# Reshaping a nanobody against a PilZ domain-containing protein

The target was a bacterial PilZ domain-containing protein, possibly a single domain of it. Its site combined a helix, neighboring loops, and strands bearing aromatic and positively charged side chains.

Target sequence: MGTQIEINDTLKLTAERGFPARPQVGQTYDFSLPGARLFHRPPVRVFLVEELGGKWKFAGHALIVSQTIDSEADRTSGRFRILKLYDAEYARLATLHESPPGKSYY

Starting nanobody: ELQLVESGGGLVQAGGSLTVSCAASGRIASDSLMAWSRQAPGKERELVAGILGGGFTGYADTVKGRFTISRDNAKNTLYLQMNSLKPEDTAMYYCAAERFDERVGRFSDLYWGQGTQVTVSG

Modelled complex:
Amino acid sequence: MGTQIEINDTLKLTAERGFPARPQVGQTYDFSLPGARLFHRPPVRVFLVEELGGKWKFAGHALIVSQTIDSEADRTSGRFRILKLYDAEYARLATLHESPPGKSYY
Amino acid sequence: ELQLVESGGGLVQAGGSLTVSCAASGRIASDSLMAWSRQAPGKERELVAGILGGGFTGYADTVKGRFTISRDNAKNTLYLQMNSLKPEDTAMYYCAAERFDERVGRFSDLYWGQGTQVTVSG
Repeated sequence: MGTQIEINDTLKLTAERGFPARPQVGQTYDFSLPGARLFHRPPVRVFLVEELGGKWKFAGHALIVSQTIDSEADRTSGRFRILKLYDAEYARLATLHESPPGKSYY
Repeated sequence: ELQLVESGGGLVQAGGSLTVSCAASGRIASDSLMAWSRQAPGKERELVAGILGGGFTGYADTVKGRFTISRDNAKNTLYLQMNSLKPEDTAMYYCAAERFDERVGRFSDLYWGQGTQVTVSG
């Protein structure tokens, strides 16, 4: 296997980690995740993913507004703004995926 | 001013295979959703397969295991490989894509192509 490239192009949240109860396009929310994560593509656009019961529900697109890696706490926190939410038809298609890309994307 | 043009449709026998393609004439960001939908006569359009940036794919239950979606970002082209075709797969196949509009900082609703006809004789 060649060089493994870690790409953080998803923001996967449970409610406890910051997935909003009533997400709205244009609103900015907080997130907090275990581990050191780097969202590195300018502009820092990610897929917003709700994680429920070990499955991924792609909810839409978000912009990472800010992020802070706390090395001692081994956590990454920040703020994100929702750019788009998929409607019901899109969400059904986006939740057909049960096997995320390799865990190095985390 | 994104245009999507499907091609590769045709008549194929049940059990056969066919690849349809969709060429985009404008920029599509690598993180944009692209998808295939289909519409049979007298029925509503249904999403068949989607591909997100990063290579995440999803399929409708009716085609899972038989169809494969892929995209070539360098060629701005979306593909749908269809195997083990059934008469029930007969439909007009439409390509769709969202586009990120940098002027307003938002993703668009889906752009749609004009479609390519797939007819499976059984």

All structures and binding outcomes here were predicted by a model, not measured. Each candidate added swaps to the template, the best design up to that point. Numbering is sequential along each chain, and residues belong to the nanobody unless marked as the target's.

## 1. S30K, A35V and G58L

In CDR1, S30 grazed target R41 and A35 grazed target L93, while G58 in CDR2 lay near target L93 and L96. The change was predicted to hurt binding. No reliable pose emerged, so the cause remained unclear.

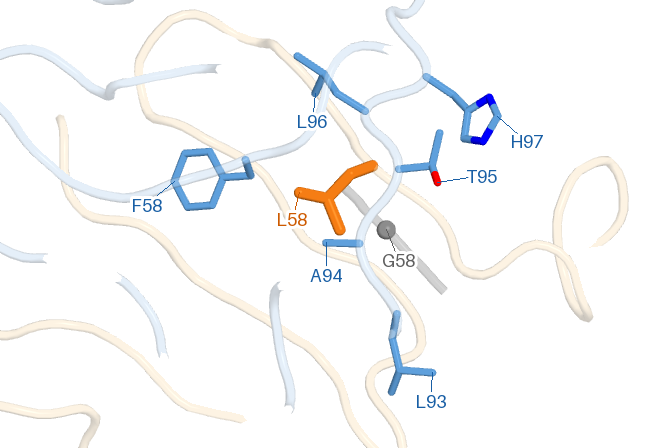
G58L near target L93 and L96, with the old residue gray, the new one orange and the target's residues blue. Only one of the repeated predictions is pictured each time, with dashes for its possible hydrogen bonds; the text counts only contacts that most of the models share.

## 2. S108D and L110Y

In CDR3, S108 made a backbone hydrogen bond to target K84, and L110 rested on target Y90. The binding outlook was likely neutral, and the template stayed. Y110 kept the packing and hydrogen-bonded to target K84, while D108 lost its bond. Gain and loss may have cancelled.

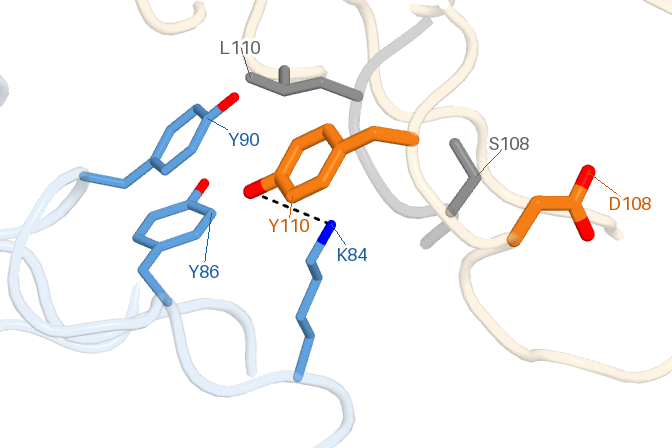
L110Y and S108D beside target K84, Y86 and Y90.

## 3. E98W and F107N

In CDR3, E98 hydrogen-bonded to target H61 and formed a salt bridge with target K84. F107 lay against target R45, H61, L83 and K84. These swaps were expected to weaken the complex. The nanobody could not be placed reliably, perhaps because it had lost both a charge pair and a well-packed ring.

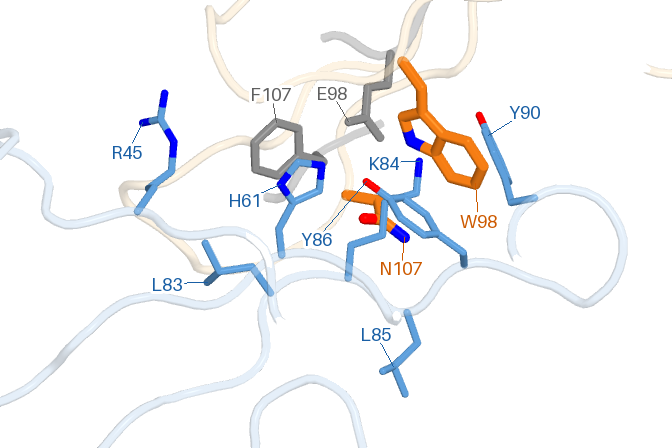
F107N and E98W laid onto the earlier pose, near target R45, H61 and K84.

## 4. G55R and L110N

G55 in CDR2 had no steady partner, and L110 leaned on target Y90. With both swaps introduced, the predicted verdict was improvement, and this became the template. R55 formed a salt bridge with target D9, and N110 hydrogen-bonded to target Y90. Either new polar contact could have contributed.

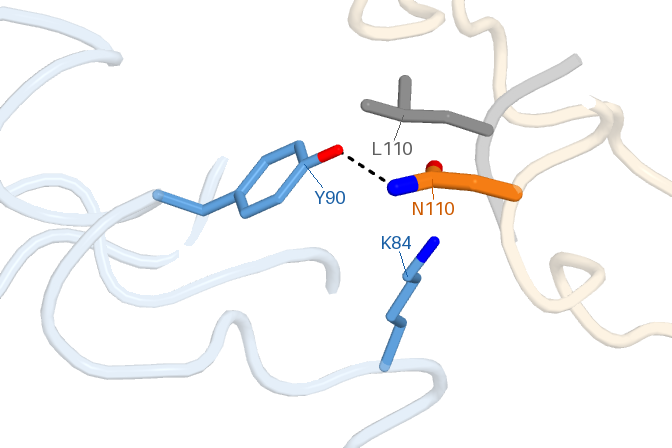
L110N beside target K84 and Y90.

## 5. R55V and E98D

R55 paired with target D9, while E98 reached target H61, K84 and Y86. The change hurt predicted binding severely, leaving no dependable pose. Valine has no charge and aspartate is one carbon shorter than glutamate, so both salt bridges may have suffered.

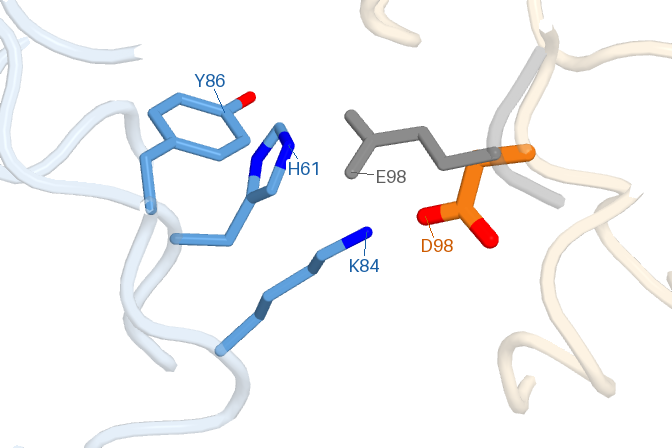
E98D laid onto the earlier pose, near target H61, K84 and Y86.

## 6. G50L and G105D

G50 in CDR2 only brushed target L93, as G105 in CDR3 did target L83. The computed outlook was strongly positive, and both swaps entered the template. L50 settled against Y90, L93 and A94 of the target, whereas D105 stayed peripheral. Leucine probably filled a hydrophobic gap beside the helix, though it was never tested alone.

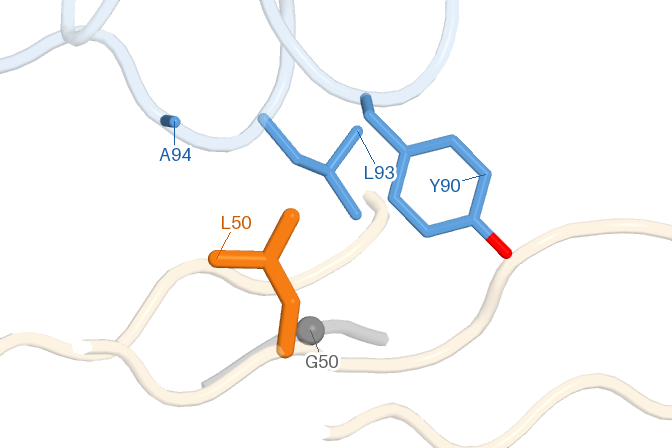
G50L beside target Y90, L93 and A94.

## 7. L52K and E98R

L52 in CDR2 sat among target F47, F58 and Y86, and E98 engaged target H61 and K84. These swaps were expected to weaken the complex greatly. No trustworthy pose resulted. Plausibly, lysine was costly to bury among the rings, and arginine repelled target K84.

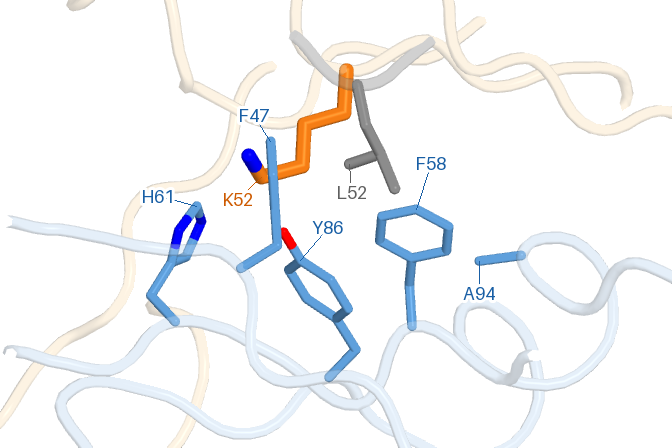
L52K laid onto the earlier pose, among target F47, F58 and Y86.

## 8. G54E, F56Y and V104R

F56 in CDR2 touched target F58, A94 and L96, while G54 and V104 had no lasting contacts. The modelled verdict was improvement, and all three swaps were carried forward. Y56 hydrogen-bonded to target D9 and packed against target D9, T10, F47, F58 and L96. E54 and R104 found no partners, making tyrosine's added hydroxyl the likeliest, though unproven, explanation.

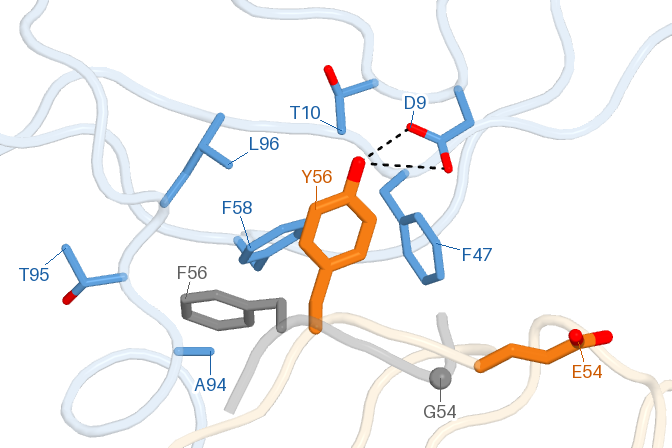
F56Y and G54E with target D9, T10, F47 and F58.

## 9. S32M, R55Y and F107N

S32 in CDR1 skimmed target H61, R55 paired with target D9, and F107 covered target R45, H61, L83 and K84. The change was predicted to hurt binding badly. All three replacements made only glancing contact, and S108 lost its backbone bond. Removing the salt bridge and the ring together probably loosened both CDR2 and CDR3.

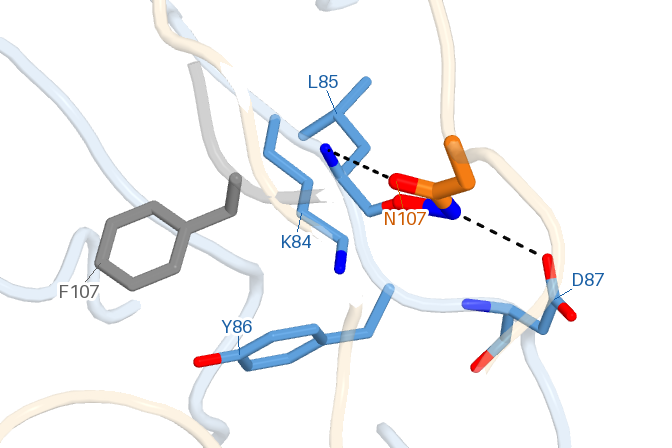
F107N near target K84 and Y86, with the old binder laid onto the new pose.

## 10. D105V and N110W

D105 lightly touched target L63 and L83, and N110 hydrogen-bonded to target Y90. The binding outlook was likely negative. V105 remained marginal, while W110 traded the bond for packing against target Y86 and Y90. Tryptophan may have been too bulky here, although tyrosine had been tolerated earlier.

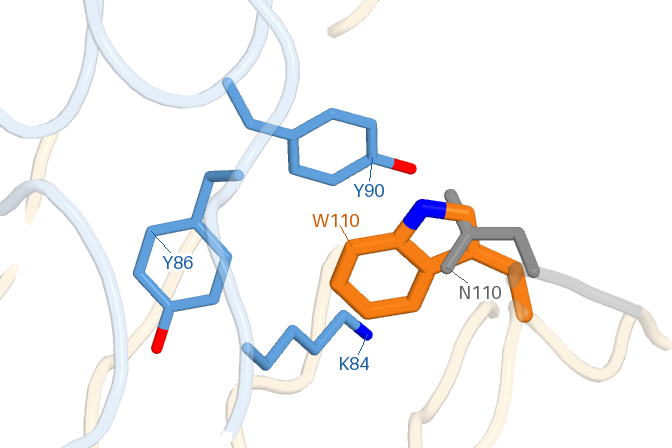
N110W beside target K84, Y86 and Y90.

## 11. L33I and G58F

L33 in CDR1 lay against target Y86 and Y90, and G58 grazed target L93. The swaps were expected to leave the complex about as stable, and were not kept. I33 retained its partners, and the new phenylalanine reached target F58 and L93 through L96. L50 and Y56 lost contacts there, suggesting that packing was merely redistributed.

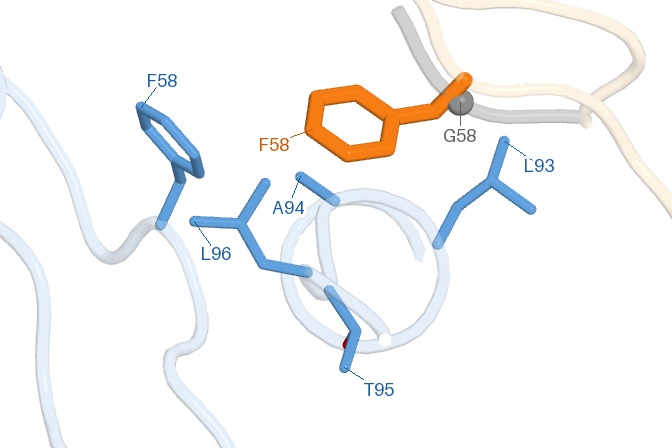
G58F near target F58, L93 and L96.

## 12. D31L and L50F

D31 in CDR1 formed a salt bridge with target R45, and L50 fitted against target Y90, L93 and A94. The predicted verdict was severe impairment. L31 gained packing and a backbone bond to target R45, and F50 kept leucine's partners, but S108 and N110 lost their hydrogen bonds. The missing charge or a wedging effect of the larger ring could explain this.

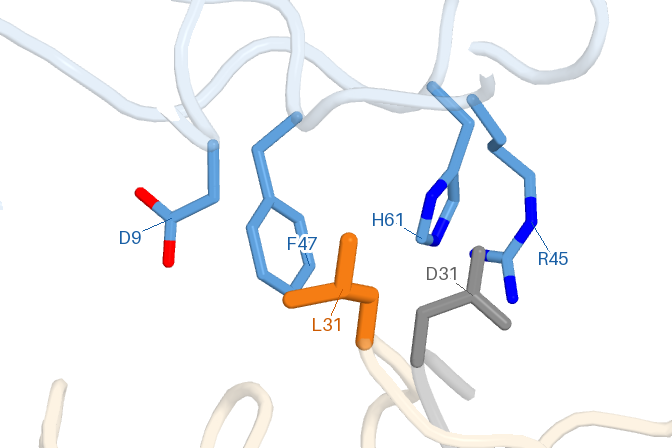
D31L beside target D9, R45 and F47.

## 13. Y56G and R106N

Y56 bonded to target D9 and lay against target F47 and F58, among others. R106 in CDR3 rested on target V25. The change hurt modelled binding. Both replacements made little contact, and R55 lost its salt bridge. New hydrogen bonds from R55 and T57 to target H97 apparently could not compensate.

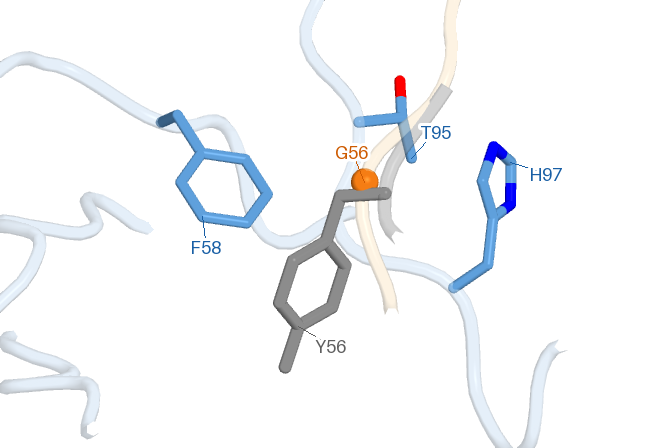
Y56G near target F58, T95 and H97, with the old binder laid onto the new pose.

## 14. R55G, Y56F and E98D

R55 and Y56 both engaged target D9, and E98 held target H61 and K84. The computed outlook was strongly negative. D98 kept both partners, but G55 had none and F56 touched only target F58 and L96. This pointed toward the loss of target D9, without clearing the shorter acid.

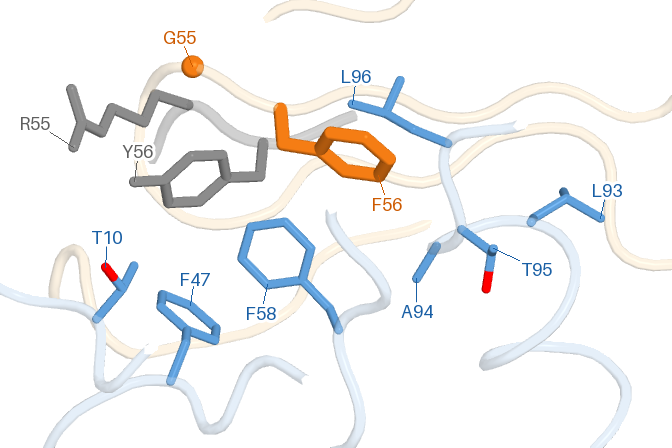
Y56F and R55G near target T10, F47, F58 and L96.

## 15. D105H and N110V

D105 skirted target L63 and L83, while N110 bonded to target Y90. The swaps were expected to leave binding roughly unchanged, so the template stood. H105 stayed peripheral and V110 packed against target Y90, suggesting that neither the negative charge nor the hydrogen bond was essential.

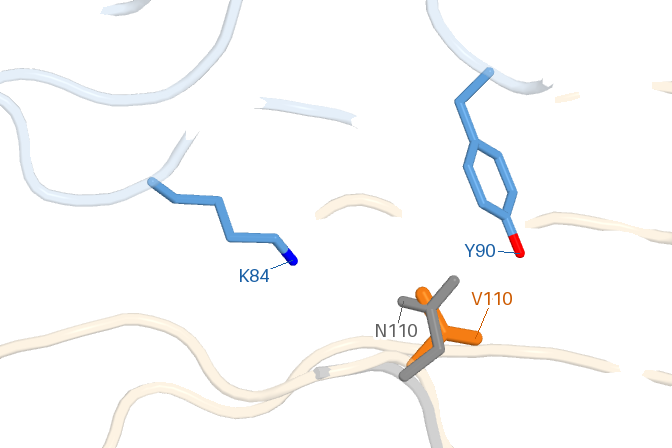
N110V beside target K84 and Y90.

## 16. L50G and D105G

L50 nestled against target Y90, L93 and A94, while D105 hardly reached target L63 and L83. With both glycines restored, the predicted verdict was severe impairment. G50 only brushed target L93, and Y56 lost contact with target L96. Since position 105 made little contact in any form, the missing leucine was the likelier cause.

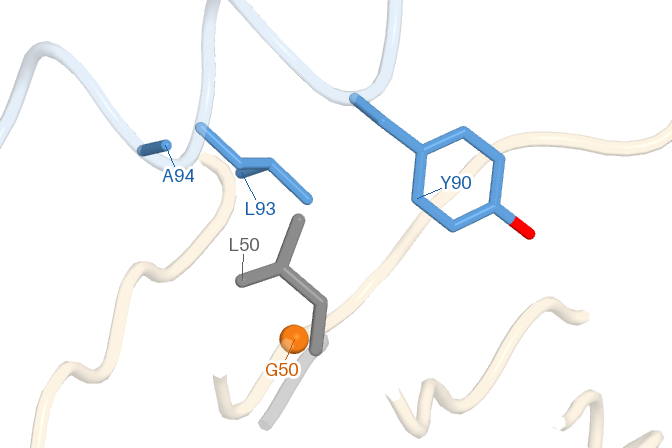
L50G beside target Y90, L93 and A94.

## 17. D31M, Y56L and D109S

D31 paired with target R45, Y56 bonded to target D9 amid broad packing, and D109 in CDR3 grazed target K84. The change was predicted to hurt binding greatly. The pose shifted: M31 met target D9, V46 and F47, L56 met target T10 and E98, and S109 had no steady partner. S108 and N110 lost their hydrogen bonds, suggesting that the replaced residues had helped orient the whole nanobody.

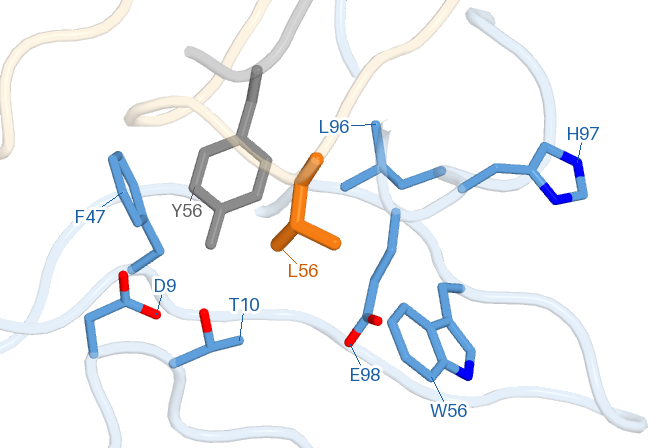
Y56L near target D9, T10 and E98.

## What this target wants from a binder

Candidate 8 was the best design, with far better predicted binding than the start. It carried G50L, G54E, G55R, F56Y, V104R, G105D and L110N.

Final sequence: ELQLVESGGGLVQAGGSLTVSCAASGRIASDSLMAWSRQAPGKERELVALILGERYTGYADTVKGRFTISRDNAKNTLYLQMNSLKPEDTAMYYCAAERFDERRDRFSDNYWGQGTQVTVSG

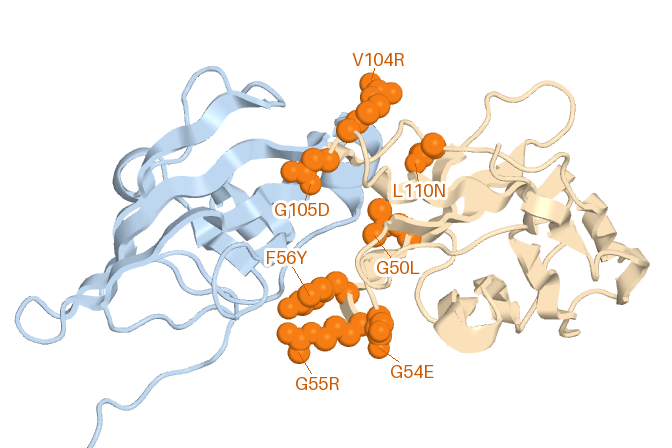
The final complex, with the target pale blue, the nanobody pale orange and side chains that differ from the start as orange spheres.

The predictions favored a hydrophobic center: L33, framework L47 and L50 against the target helix, L52 among the target's aromatic rings, and F107 across its strands. Around that center they favored matched charges, with D31 facing target R45, E98 facing target K84, and R55 facing target D9. Tyrosine suited position 56, offering both a ring for packing and a hydrogen bond to target D9. Positions 105 and 110 appeared more forgiving, with asparagine or valine serving at 110.

Because swaps always came in groups, these individual roles remain inferences. The predictions argued against glycine at 50 or 56, positive charge at 52 or 98, asparagine at 107, and trading salt bridges for hydrophobic contact. Larger rings at 50, 58 or 110 brought no predicted gain, even when they touched more of the target.